The target is a fimbrial protein, a subunit of the hair-like fibers on bacterial surfaces. Its binding site here is a patch of strands and neighboring loops, and the binder is a helical miniprotein of 75 residues. None of these binders has been made or assayed, so every structure and every effect on binding is a prediction.

Target sequence: MKKLSAAAFAFGLLSVSVSQALAADATVNFSGTILQEACSVDTSDNTVNVQLGTYGAAQFPTVGTTTLPVPFAINLTGCPASGGPTAALVTFSGAADAAGDLALTAGGASGVSINIKKADGTNIDINSTDSGIALTSATTQQLRFTANYISTAASVTAGAANAVAQVNISYM

Starting binder: SFEEALEEALREGGFPPGDPRNLLDEFPDSVKNDPAKQEKYAEAYRKALLKFGYSDELAKETKEQFLRIFEALSQ

Modelled complex:
Amino acid sequence: MKKLSAAAFAFGLLSVSVSQALAADATVNFSGTILQEACSVDTSDNTVNVQLGTYGAAQFPTVGTTTLPVPFAINLTGCPASGGPTAALVTFSGAADAAGDLALTAGGASGVSINIKKADGTNIDINSTDSGIALTSATTQQLRFTANYISTAASVTAGAANAVAQVNISYM
Amino acid sequence: SFEEALEEALREGGFPPGDPRNLLDEFPDSVKNDPAKQEKYAEAYRKALLKFGYSDELAKETKEQFLRIFEALSQ
């Protein structure tokens, strides 16, 4: 074992084969989370009703005119006191206009849609998953929003101004 | 609750009782013609939103919208 070719040979005896075992071409990391339990939505008949108020068409003089933001909430129950989700990801699904606002049920007013915001003031685009709402360790809590009309045309026509959205919540 | 907190704040400001989210249809003429009462109402609403975790920007926008509604009603 006293070979003076020591540089390559001493390394090669244990490290050549083992050094290839120590040197990989790439590393792939897999990560994820298994949650203990998620919250449940607590609504009577799975329905939230929001009254947006009554407005004259003349109150929308330009595109993007907004009305009074009306607060509403989705109640969560059965949230784990520990080891539960840290955020709720909300999707409002329905008929969307070109700006991502909720379109009205056909046959009523034209040139107006419904804008939905989180309580922090960020917009919710219809049919898009939101970036998330922080959850607390409370077993019951609310996801808070506002809704308001927004004009999509320079001239709004009078009529019924109703809409429907489906809500889906996932957790992280 | 938010509704109870808002209703109490509005009562302290001299506004009618009722569902505070629907007060637009129930405003007496004395409020429609009194800018100081209009400001008190809109400010009470803004504070209630802040108390219940709504952002400053959204609460300010809501106050501004109430003041626009009052301006339209007074014309």

At the outset, binder F2, L49 and Y54 gather around target P71. Binder F52 and S55 hydrogen-bond to target R144, A119 and D120, while the binder's fifth helix lies along the target loop from T66 to P69. This design is the first lead.

## Design 1: Y45H

Y45H is predicted to diminish binding sharply. Y45, in the binder's fourth helix, only grazes target P71, yet with histidine there the complex has no reliable pose. So light a contact hardly explains the loss, though the smaller, more polar ring may support the surrounding helices less well.

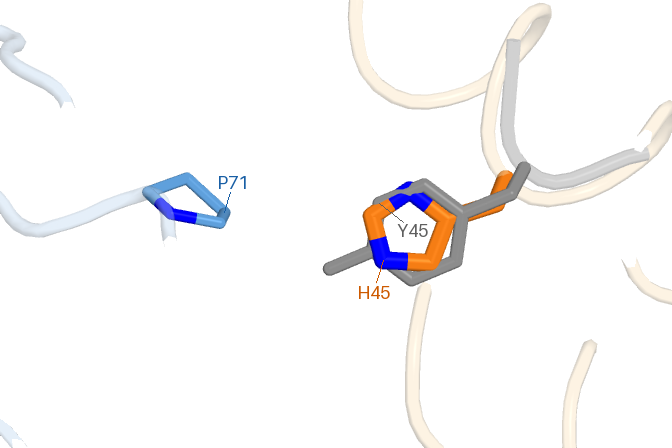
Binder Y45H beside target P71, with the old side chain in gray, the new one in orange and the target's residues in blue. Throughout, dashed lines are the polar contacts of just the one model drawn; the text goes by what most predictions agree on, which may be fewer bonds.

## Design 2: Y45I

Y45I scores far below the current lead. Again, a glancing contact with target P71 gives way to a complex that cannot be placed with confidence. Isoleucine is hydrophobic but short and branched, which suggests that greasiness alone cannot stand in for tyrosine's size and shape.

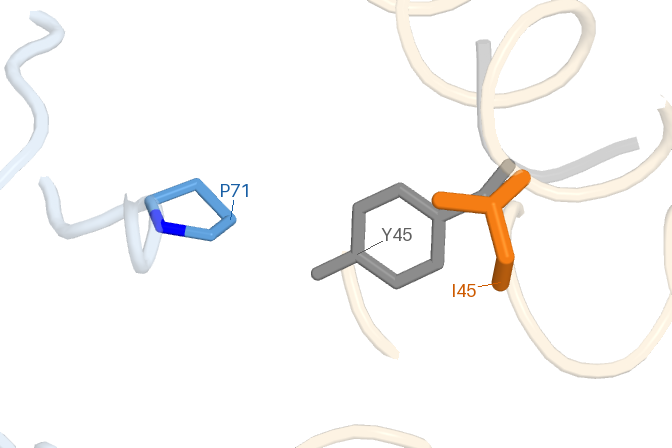
Y45I near target P71, with the variant laid onto the earlier design's pose.

## Design 3: Q65E

With Q65E, predicted binding is stronger. In the fifth helix, glutamine hydrogen-bonds to target T66 and its backbone, and packs against T67, L68 and P69. Glutamate keeps a bond to T66 but not the backbone one, and rests against T66, T67 and P69.

Elsewhere, binder F2 reaches target R144, R21 reaches Q51 and Y45 reaches L68, while binder L58 leaves target P69 and T146. A carboxylate is a good acceptor for a threonine hydroxyl, but the benefit may also come from this wider resettling. Q65E is carried forward.

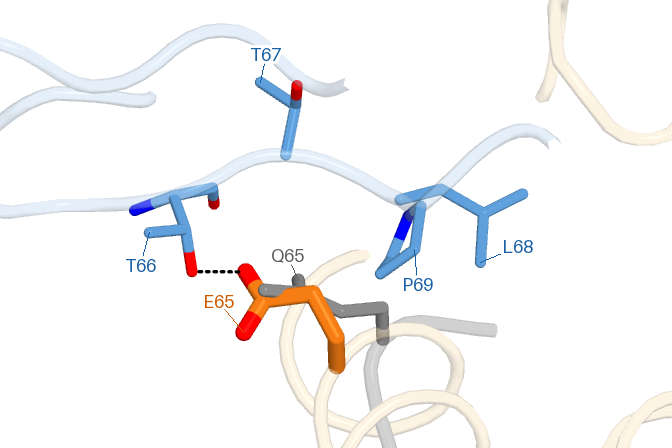
Q65E alongside target T66, T67, L68 and P69.

## Design 4: I69E

I69E scores well below the current lead, by a large margin. Isoleucine, further along the fifth helix, packs against target Y55 and L68, whereas the glutamate variant has no dependable pose. Pressing a charge against these nonpolar side chains probably costs hydration without offering a partner in return.

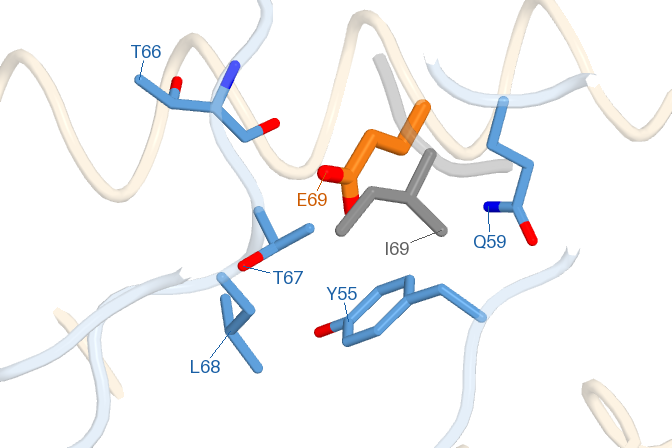
I69E laid onto the earlier design's pose, with target Y55, Q59, T66, T67 and L68.

## Design 5: P16V

Predicted binding is much weaker with P16V. Neither residue at this binder loop position makes lasting contact with the target, but binder F2 loses its packing on target F72, A73 and Q142. Proline restricts the backbone, so it may help position the first helix from a distance.

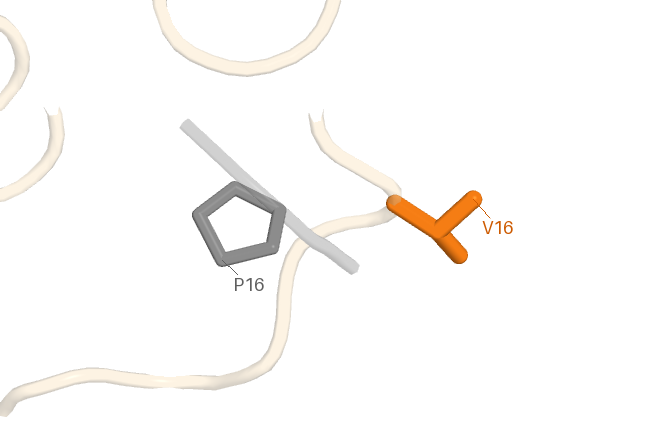
P16V, with the old binder laid onto the new pose and no target residue close enough to draw.

## Design 6: E65N

E65N is predicted to diminish binding greatly. Asparagine still hydrogen-bonds to target T66 and adds a bond to the T67 backbone, but gives up glutamate's packing on T66, T67 and P69. Binder R68 gains a bond to the target Q59 backbone, while binder F2 leaves target F72, A73 and Q142. Being a carbon shorter than glutamate or glutamine, asparagine may be unable to bond and pack at once.

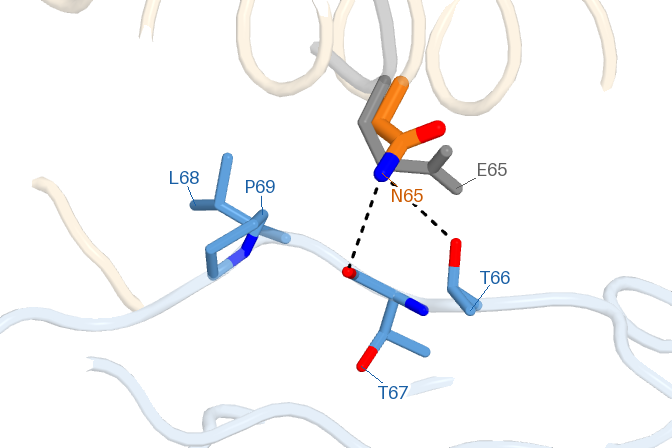
E65N next to target T66, T67, L68 and P69.

## Design 7: E3Y

The E3Y design scores far below the current lead. In the first helix, glutamate just brushes target N49, and tyrosine instead brushes V70 and P71. Its binder neighbor F2 loses target F72, A73 and Q142, so the added ring seems to disturb existing packing while supplying little of its own.

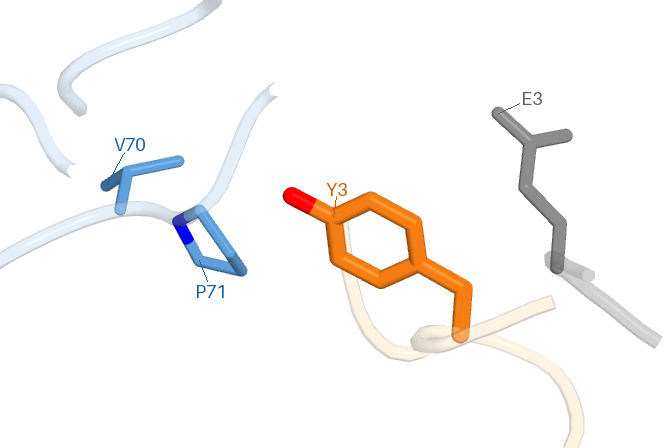
E3Y near target V70 and P71, with the old binder laid onto the new pose.

## Design 8: L6F

L6F gives weaker predicted binding. Leucine, also in the first helix, sits against target P71, but phenylalanine finds no stable contact, and binder F2 again comes away from target F72, A73 and Q142. The larger, rigid ring probably fits poorly among the side chains already surrounding that proline.

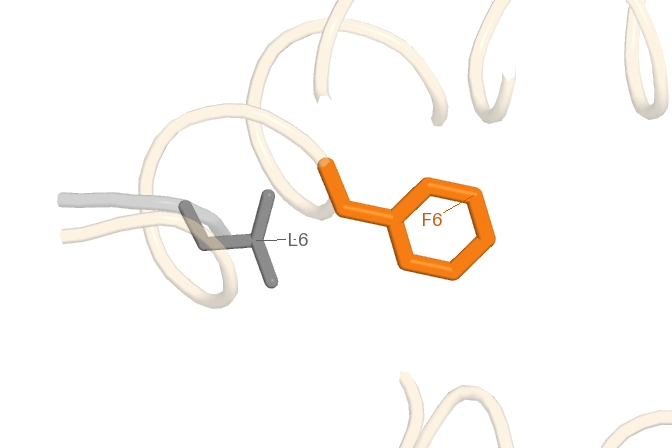
L6F, with the old binder laid onto the new pose and no target residue within drawing range.

## Design 9: P17S

P17S is predicted to boost binding. Neither proline nor serine at this loop position holds a contact with the target, but binder R21 now packs against target G53. A more flexible loop may let the second helix settle closer, although that is only an inference. P17S joins Q65E in the current lead.

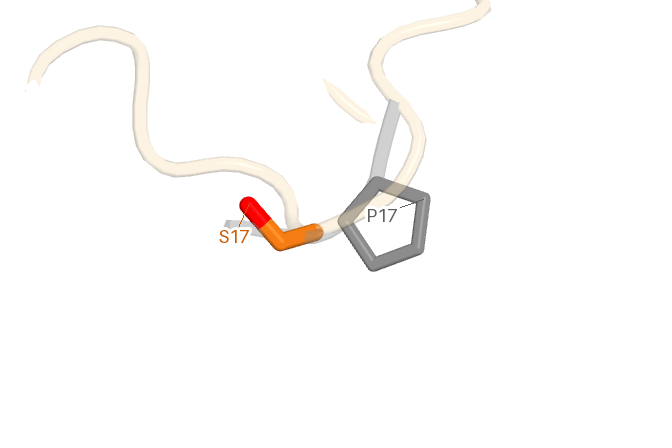
P17S, with no target residue near enough to be shown.

## Design 10: F15I

F15I leaves predicted binding far weaker. This loop position has no persistent target contact with either side chain, yet binder R21 loses its packing on target G53. The phenylalanine ring may brace the binder's own fold in a way that isoleucine cannot.

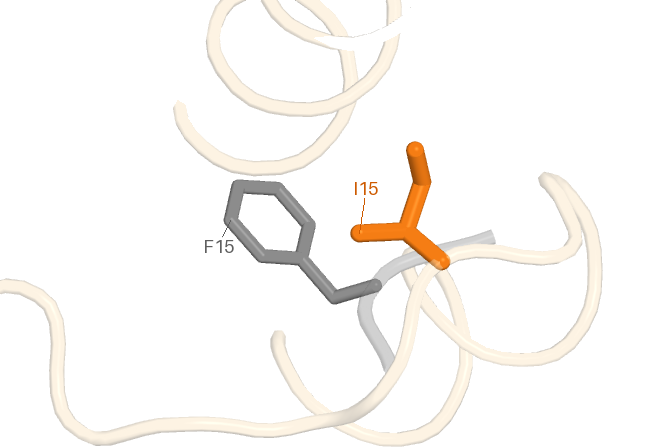
F15I, with the old binder laid onto the new pose and no target residue nearby to draw.

## Design 11: P28R

P28R scores far below the current lead. Neither side chain in this binder loop engages the target steadily, and no contacts change elsewhere, so the interface offers no explanation. Losing proline's hold on the loop's shape is one possibility.

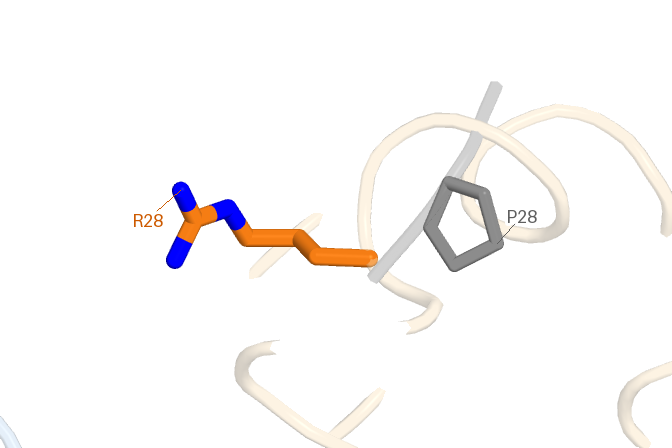
P28R, with the old binder laid onto the new pose and no target residue close enough to appear.

## Design 12: I69E

Made on the lead that now carries P17S, I69E is again predicted to diminish binding severely. Here isoleucine packs on target T67 and L68, and glutamate once more leaves the pose uncertain. Target L68 is isoleucine's partner in both backgrounds, which supports the need for a nonpolar side chain.

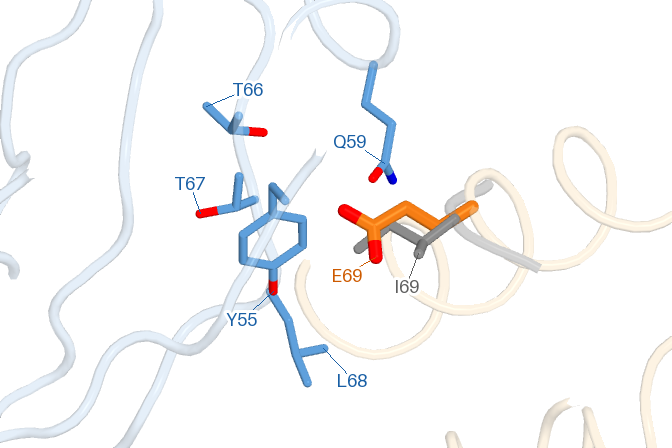
I69E among target Y55, Q59, T66, T67 and L68, with the variant laid onto the earlier design's pose.

## Design 13: E61Q

Predicted binding is much weaker after E61Q. Glutamate, in the fifth helix, has no lasting target contact in the current lead. Glutamine skims target P69 and K117, and binder I69 loses target T67. These small shifts explain little, but the negative charge may offer a longer-range attraction to K117 or stabilize the binder itself.

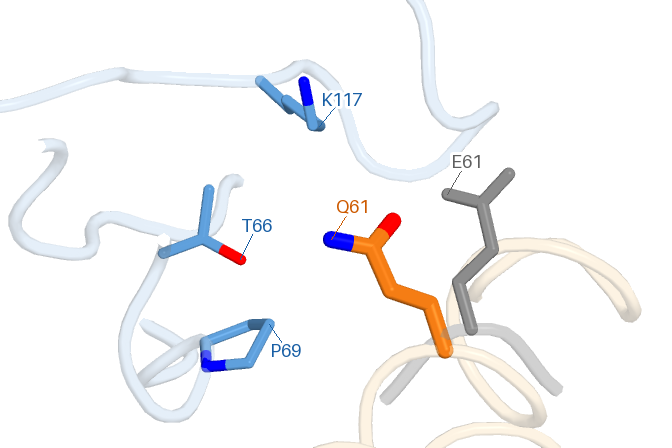
E61Q with target T66, P69 and K117.

## Design 14: E65M

E65M scores below the current lead. Methionine packs on target T66 and T67 but loses glutamate's hydrogen bond to T66 and its contact with P69. Binder L24 gains target Y55, while binder I69 loses target T67. Together with the asparagine result, this suggests that the position needs both reach and a polar tip.

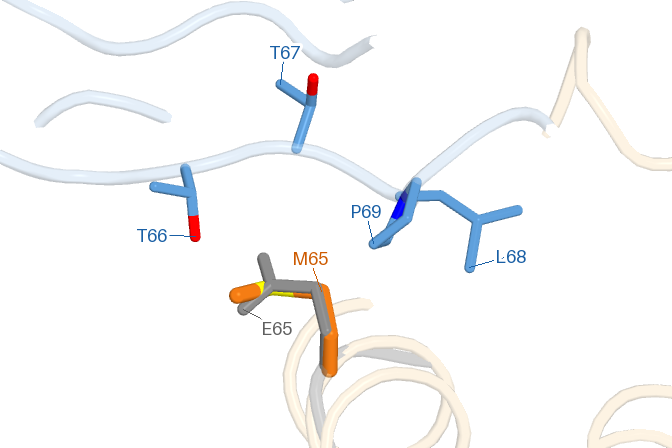
E65M against the target loop of T66, T67, L68 and P69.

## Design 15: Y54F

Y54F leaves predicted binding about the same. From the loop before the fifth helix, both rings pack against target P71, A119, R144, F145 and T146, but only tyrosine hydrogen-bonds to the backbone of F72 and F145. The ring appears to do most of the work, with the hydroxyl's bonds perhaps just repaying the cost of burying it. The lead keeps Y54.

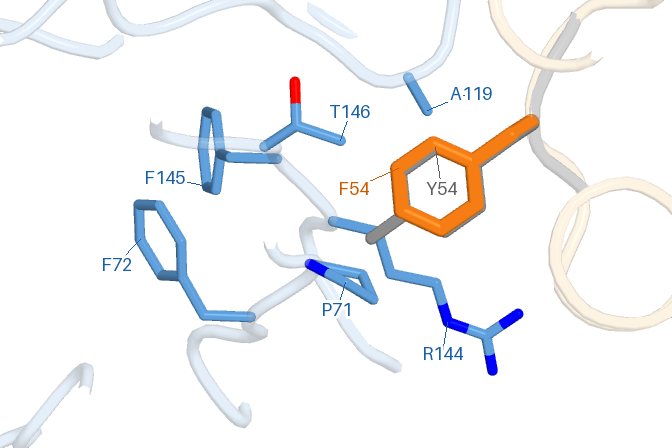
Y54F surrounded by target P71, F72, A119, R144, F145 and T146.

## Design 16: Y45M

Y45M is predicted to diminish binding. In the current lead, tyrosine packs on target L68 and hydrogen-bonds to the P69 backbone, and methionine trades both for packing on P71. The drop is milder than with histidine or isoleucine, though those were made on the starting binder. Methionine's length may fill part of the space, but none of the three matches tyrosine's large ring and distant hydroxyl.

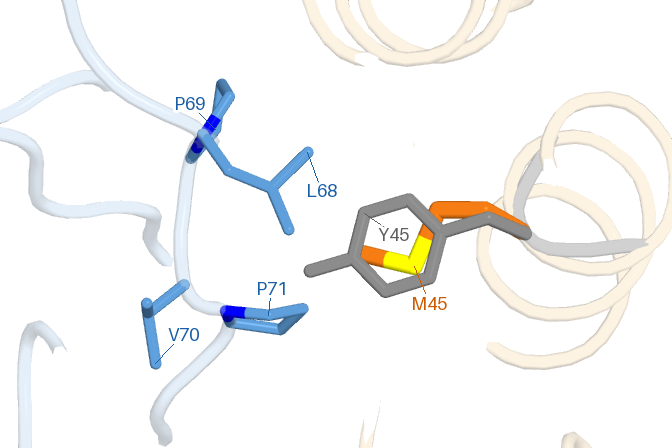
Y45M beside target L68, P69, V70 and P71.

## The resulting binder

The best design overall is design 9, which carries Q65E and P17S. It scores far above the starting binder, and its interface is modelled with confidence.

Final binder: SFEEALEEALREGGFPSGDPRNLLDEFPDSVKNDPAKQEKYAEAYRKALLKFGYSDELAKETKEEFLRIFEALSQ

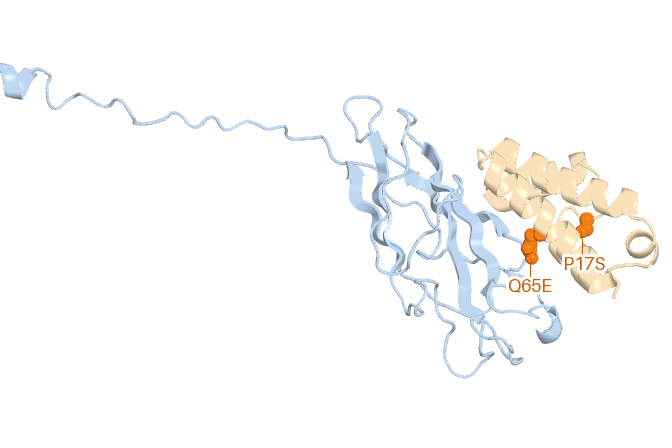
The whole final complex, with the target in pale blue, the binder in pale orange and the side chains changed by Q65E and P17S as orange spheres.

## What this target wants

The predictions favor nonpolar packing around target P71, supplied by binder F2, L6, L49 and Y54. Position 54 accepts either tyrosine or phenylalanine, while position 6 prefers leucine to phenylalanine. Binder F52 and S55 add hydrogen bonds to target R144, A119 and D120, although these positions, like F2 and L49, were never varied.

Along target T66 to P69, the predictions favor tyrosine at binder position 45, a nonpolar residue such as isoleucine at 69, and a long polar side chain at 65, with glutamate the best of those tried. Away from direct contact, they favor serine over proline at binder position 17, and keeping F15, P16, P28 and E61.

They argue against a negative charge at binder position 69, a shorter or nonpolar residue at 65, and added aromatic bulk at 3 or 6. Several designs with weaker predicted binding also pull binder F2 off target F72, A73 and Q142, so that packing is worth checking even after a distant replacement.